User: The target is a putative FabZ-like 3-hydroxyacyl-(acyl-carrier-protein) dehydratase from Phocaeicola vulgatus.

Target sequence: MVFNFNDIRKILPHKYPFLLVDQVLCMEKGKAAVGIKNIVYDDPYIEYDLEENQFYPFELMIESLGQLTAILYSFSNNNKYEFVLGSIKGIHVFKKVQVNSQIQLKVKIDHISDTYAIASGTVLDEDGVVILEADELICKINIIK

Starting minibinder: GVYDFDPEELYDADPSDFDVDDLDVDFDSDDPSEAIVAGARLLIFLQLLLRRTKDPEQREKLLKKLLKIKRKLEEAIQ

Predicted complex (target, then binder):
């Protein structure tokens, strides 16, 4: 395990309930990261479908992928940079996520420059089944000095 | 900036400080890729705002906006 929740709180500026990554399980510096988010029954974002089943909305998973990418970038760079998900292409949502489950977050930086990065991301359930794919996560890098 | 809707602003804000009519994203551009991110963040912002809003009239306005943005986001990603 690379980072626990307390480590992530020091890397990201976000607070509960907008801190959407619980752990980083492994990281290849500057290239890829795997993390998790636990979906608990009292999560503030839980929604209901037409059959009144609880589920976790996909927009939170999009944000989780962006946050994991920011963690990956920040660990690989020691300077003060603002790393912000700005746009996303090629999203496909395959299934809903229910409460009392865990999702696995995977991101890979495919290209990086001084002012932007292009990453890709996948969200998986506990059985390794794909929940959501994002082909391009386009992130802006702003120097804060 | 890039964060038109920052959920962090809700930590210290009064729900009445936000005009629901101003909370929108334009999905009609040739390239919706920025609108998808902005829409996702707006939905998150609206969910948190709705949970903190007690006035029934304001809750109804927020819910209608949330459903409208969710539909537009779903259309943009499908």
């Amino acid at each position: 395990m690379v980072f626990n929740f307390n480590d992530i709180r020091k890397i990201l500026p976000h607070k509960y309930p907008f801190l959407l990554v619980d752990q980083v399980l492994c990281m290849e510096k500057g290239k890829a990261a795997v993390g998790i988010k636990n979906i608990v029954y009292d999560d503030p974002y839980i929604e209901y479908d037409l059959e009144e089943n609880q589920f976790y909305p996909f927009e939170l998973m999009i944000e989780s992928l962006g946050q994991l990418t920011a963690i990956l970038y920040s660990f690989s760079n020691n300077n003060k940079y603002e790393f912000v998900l700005g746009s996303i292409k090629g999203i496909h949502v395959f299934k809903k996520v229910q409460v009392n489950s865990q999702i696995q977050l995977k991101v890979k930086i495919d290209h990086i420059s001084d002012t932007y990065a292009i990453a890709s991301g996948t969200v998986l359930d506990e059985d390794g089944v794909v929940i959501l794919e994002a082909d391009e996560l386009i992130c802006k890098i702003n120097i804060i000095k | 900036g890039v964060y038109d809707f920052d959920p962090e602003e809700l930590y210290d804000a009064d729900p009445s400080d936000f005009d629901v009519d101003d909370l929108d994203v334009d999905f009609d551009s040739d390239d919706p890729s920025e609108a998808i991110v902005a829409g996702a963040r707006l939905l998150i912002f609206l969910q948190l705002l709705l949970r903190r809003t007690k006035d029934p009239e304001q809750r109804e306005k927020l819910l209608k906006k949330l459903l409208k943005i969710k539909r537009k986001l779903e259309e943009a990603i499908q």

All structures and binding outcomes here come from computation rather than experiment.

Do the binder mutations D31E and A40D strengthen its hold on the target?

Advisor: No, predicted binding gets far weaker, with no reliable pose. Binder A40, in helix 2, rests against target E59, so aspartate probably brings like charges together. Loop residue D31 only grazes target K89, though its mutation could contribute.

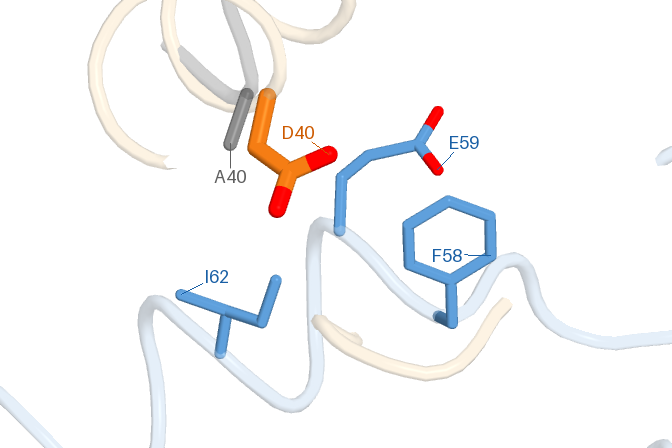
A40D overlaid on the earlier pose near target F58, E59 and I62, with the old side chain gray, the new orange and target residues blue. Dashes in these pictures mark polar contacts in a single prediction; the text counts only contacts that most of the models share.

User: Do D31E, E34D, L43F and L73F improve affinity?

Advisor: No, predicted affinity drops sharply. Binder E34, L43 and L73 originally meet target S87, E59 and F58, respectively. The phenylalanines may crowd the interface, but no dependable pose shows this.

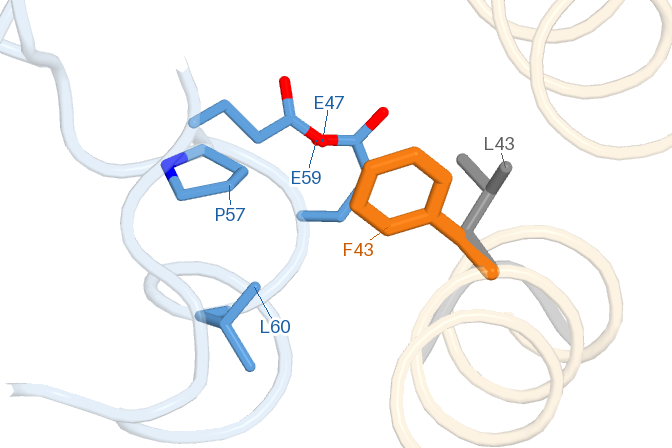
L43F near target P57, E59 and L60.

User: Do S33G, A40V, R41F and R51H weaken or strengthen the grip?

Advisor: Neither, the modelled grip is essentially unchanged, so the incumbent stays. Along binder helix 2, G33 keeps the backbone hydrogen bond to target I88, and V40 reaches target I62. F41 trades a salt bridge for packing against target E63 and F18, while H51 touches target P44 without arginine's hydrogen bond. Gains and losses may cancel.

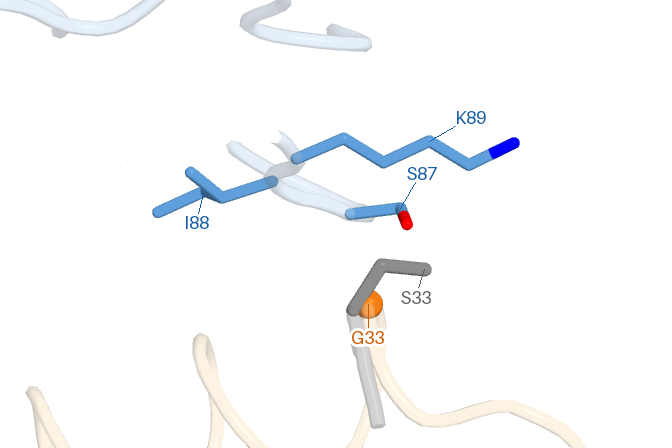
S33G beside target S87, I88 and K89.

User: Do E34D and I77W strengthen binding?

Advisor: No, predicted binding gets much weaker, and placement becomes uncertain. Binder I77, ending helix 3, nestles against target F58 and I91, where tryptophan may be too bulky. Shortening binder E34 could also matter.

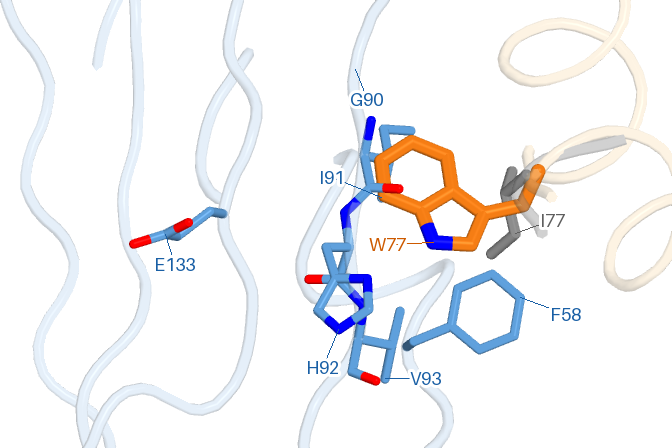
I77W overlaid on the earlier pose near target F58, I91 and V93.

User: Does affinity improve with Y11E, R51F, L73N and I77F?

Advisor: No, computed affinity plunges, leaving no trustworthy pose. Binder Y11 and R51 originally hydrogen-bond to the target backbone, while L73 and I77 cover target F58. Disturbing all three helices obscures the cause.

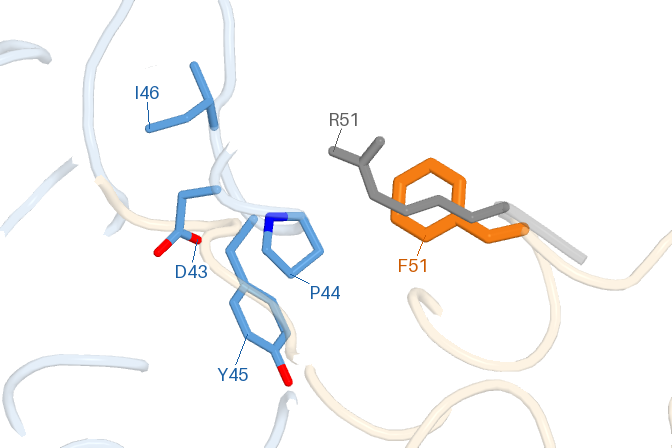
R51F overlaid on the earlier pose near target P44 and Y45.

User: Is the grip weaker or stronger with Y3R, Y11F, A40I and L73I?

Advisor: Neither, it is predicted to stay about level, and the incumbent remains. Binder R3 loses target V84, and F11 touches target K15 without tyrosine's hydrogen bonds. Perhaps compensating, I40 adds target I62 and I73 adds target E59.

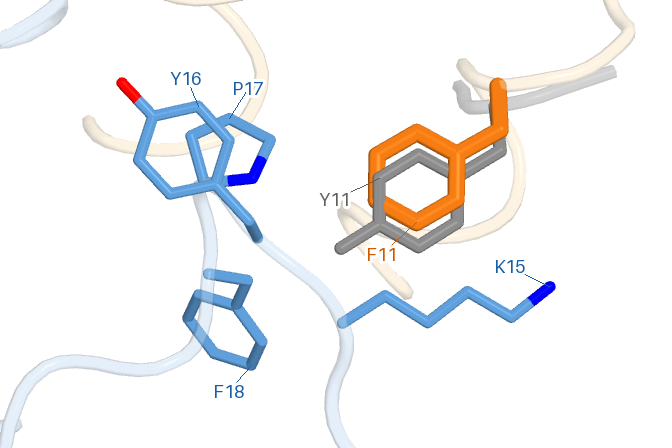
Y11F beside target K15, Y16, P17 and F18.

User: Do P7L and L48G strengthen the hold?

Advisor: No, the expected hold is far weaker, without a credible pose. Binder P7 originally touches target F18, and L48 covers target P17 and Y45. Glycine removes that nonpolar cover and may destabilize helix 2.

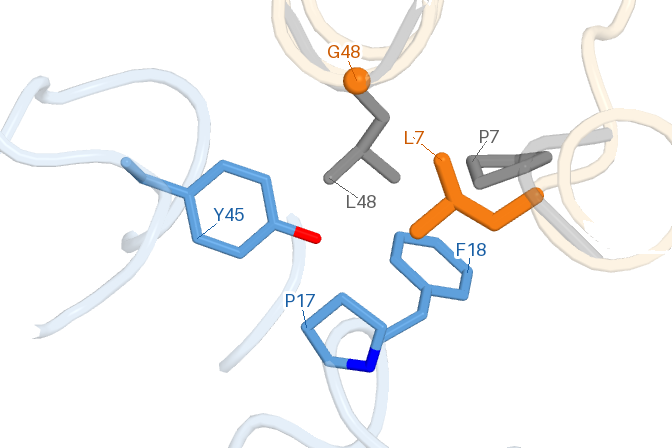
P7L and L48G overlaid on the earlier pose near target P17, F18 and Y45.

User: Do D31N, V37A and E74D raise affinity?

Advisor: No, predicted affinity falls steeply, and no clear pose emerges. Binder V37 lies across the target strand from L85 to I88, which alanine probably covers poorly. Shortening binder E74 might also cost contact with target F58.

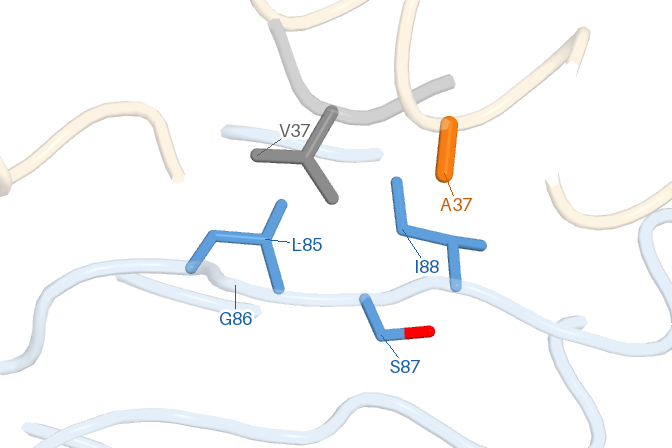
V37A against target L85, G86, S87 and I88.

User: Do E8S, Y11K, I44V and I77D loosen or tighten the grip?

Advisor: They loosen it greatly in the prediction, leaving the pose unresolved. Binder K11 could repel target K15, D77 puts charge at a nonpolar contact, and V44 shrinks a central side chain. Any could be responsible.

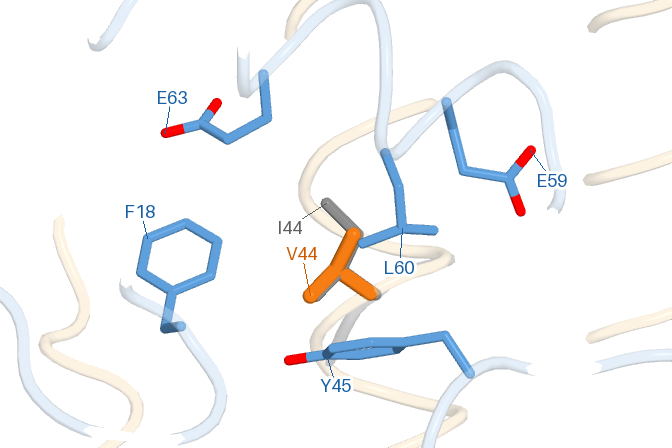
I44V overlaid on the earlier pose near target F18, Y45 and L60.

User: Do Y3I and I44V strengthen binding?

Advisor: No, modelled binding is far weaker, with no settled pose. Binder I44 fits among target F18, Y45, E59, L60 and E63. Since an earlier variant tolerates losing Y3's contact with target V84, underfilling this pocket seems the likelier cause.

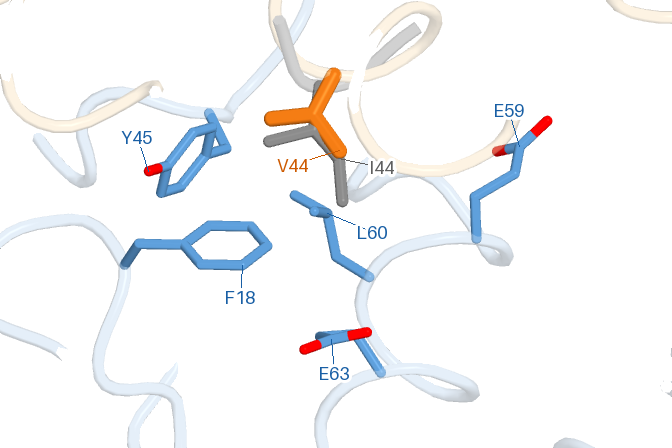
I44V among target F18, Y45, E59, L60 and E63.

User: Is affinity improved by E8D and L48F?

Advisor: No, expected affinity drops heavily, and the binder's position is unclear. Binder E8 touches target H14 and hydrogen-bonds to the target K15 backbone. Aspartate may fall short, while F48 may crowd target P17 and Y45.

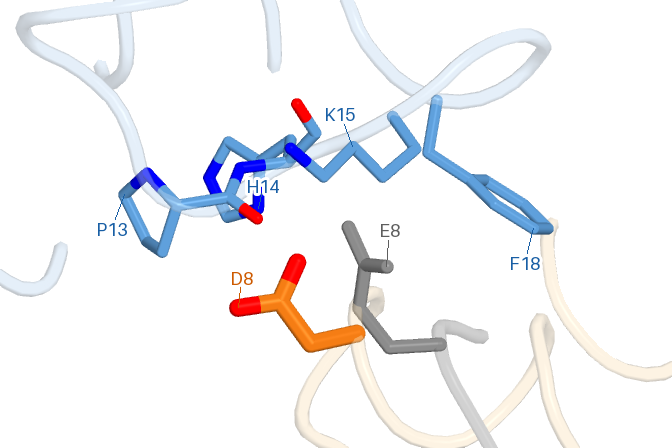
E8D near target H14 and K15.

User: Do S33G and L63K weaken or strengthen the grip?

Advisor: They strengthen the predicted grip, making this variant the incumbent. Binder G33 retains its backbone bond to target I88, while neighbouring E34 gains a hydrogen bond to target S87 and a salt bridge to target K140. Glycine may let the helix start adjust, though its earlier appearance brings no net gain. Binder K63 makes no steady contact, so credit remains uncertain.

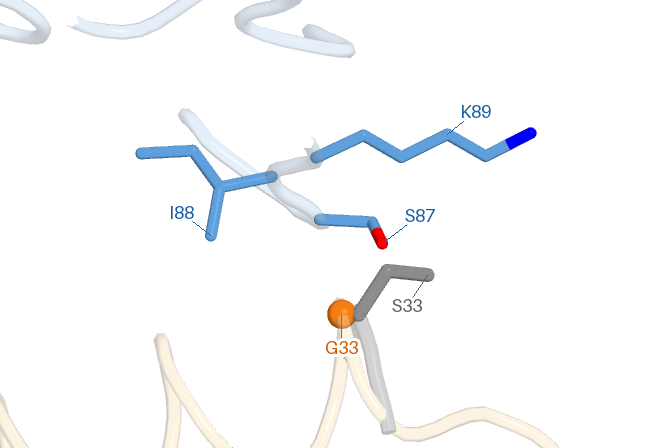
S33G alongside target S87, I88 and K89.

User: Do E8S, D31T and I44M strengthen the hold?

Advisor: No, predicted binding gets weaker. Binder S8 loses target H14, and T31 makes no lasting contact. M44 reaches target L20 but leaves target E63, and the bridge to target K140 disappears. Together with the valine variants, this suggests that isoleucine's shape suits the pocket.

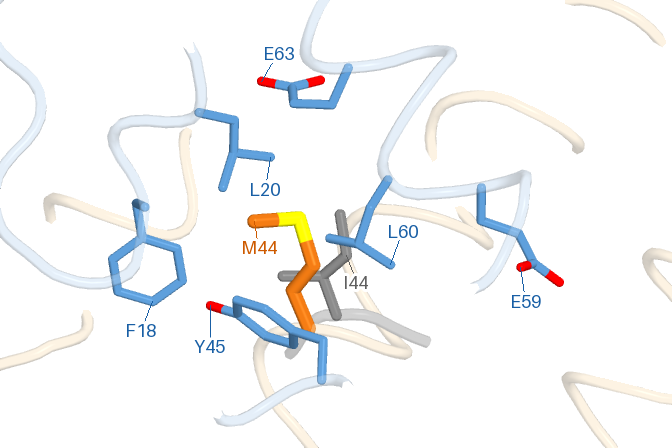
I44M among target F18, L20, Y45 and L60.

User: Do L50I, L66Y and K72Q improve affinity?

Advisor: Yes, computed affinity improves, and all three carry forward. Unlike leucine, binder Y66 reaches from helix 3 to touch target L50 and hydrogen-bond to target E59. Binder I50 and Q72 make no steady contacts, so the tyrosine plausibly drives the gain, despite lost salt bridges to target E47 and K140.

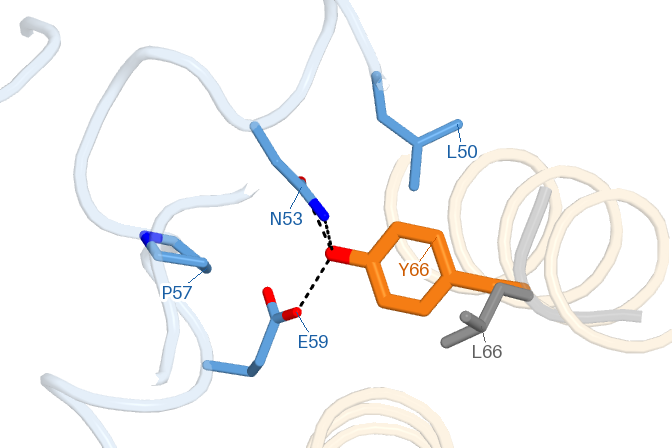
L66Y near target L50, P57 and E59.

User: Which way do G33S, I36G, Y66L and L73E move the grip?

Advisor: They weaken the modelled grip severely, with no convincing pose. The binder gives up Y66's ring and hydroxyl, plus the I36 side chain lying against target I88. E73 also puts charge where leucine meets target F58, probably compounding the loss.

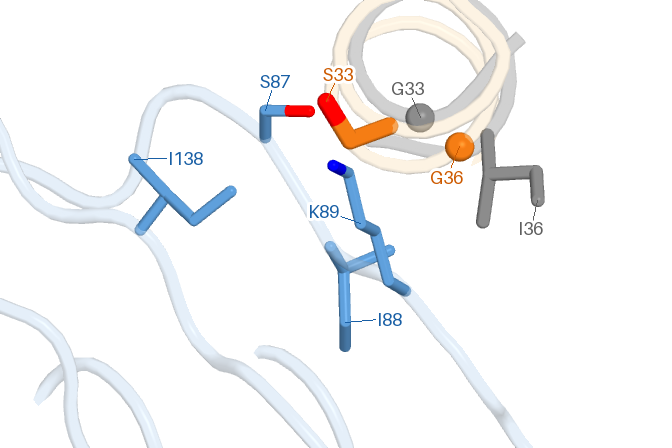
G33S and I36G overlaid on the earlier pose near target S87, I88 and K89.

User: Do P7L, I36E and L48N strengthen binding?

Advisor: No, expected binding gets weaker. Binder L7 adds target P13 and H14, and E36 still touches target I88. N48 hydrogen-bonds to target Y45 but loses target P17. Polar replacements at two nonpolar contacts may outweigh the additions.

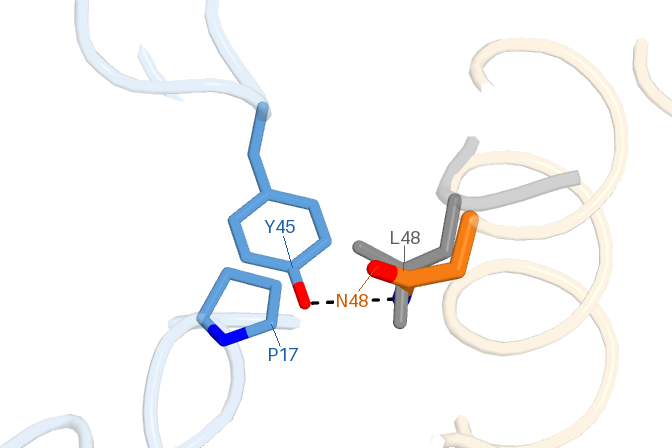
L48N beside target P17 and Y45.

User: Does affinity improve with Q47L, R51H, T53S and I77M?

Advisor: Yes, predicted affinity improves, giving a new incumbent. Binder L47 gives up a hydrogen bond to the target Y45 backbone but lies against target Y45 and P57, suggesting that a nonpolar side chain suits this spot. H51 keeps only packing with target P44, M77 preserves contact with target F58 and I91, and S53 has no steady partner. No mutation's effect is isolated.

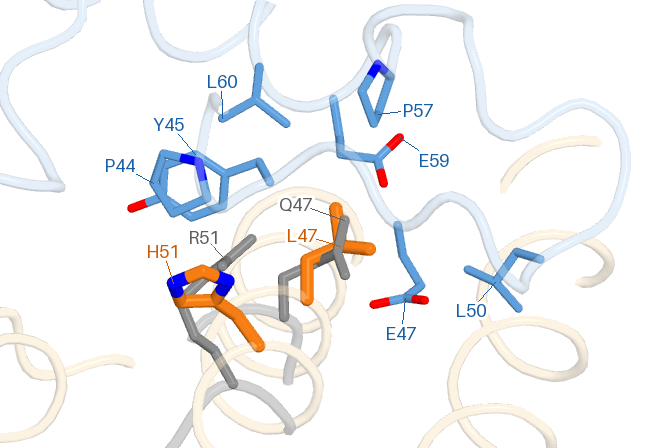
Q47L and R51H near target P44, Y45 and P57.

User: Which design is best overall?

Advisor: This incumbent, predicted to bind far better than the start, carries S33G, Q47L, L50I, R51H, T53S, L63K, L66Y, K72Q and I77M.

Final sequence: GVYDFDPEELYDADPSDFDVDDLDVDFDSDDPGEAIVAGARLLIFLLLLIHRSKDPEQREKLKKKYLKIKRQLEEAMQ

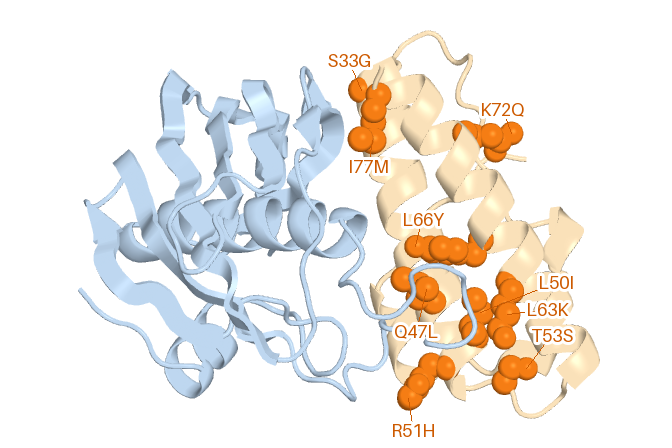
The final complex, with the target pale blue, the binder pale orange and side chains differing from the start as orange spheres.

User: What does this target want from a binder?

Advisor: The predictions favor a closely fitted aliphatic face on binder helix 2: I36 and V37 against the target strand around I88, I44 among target F18, Y45 and L60, L47 by target P57, and L48 on target P17. Alongside, they favor an aromatic residue at binder position 11, and L73 and M77 over target F58.

The favored design answers target acids with hydrogen-bond donors and positive charges: binder Y66 and K70 meet target E59, K63 pairs with target D49, and the apparently replaceable R41 pairs with target E63.

Because mutations come in groups, the cautions are inferences: avoid acid at binder position 40, smaller side chains at 36, 37, 44 and 48, large rings at 43, 48, 73 and 77, and charge at 11, 73 and 77.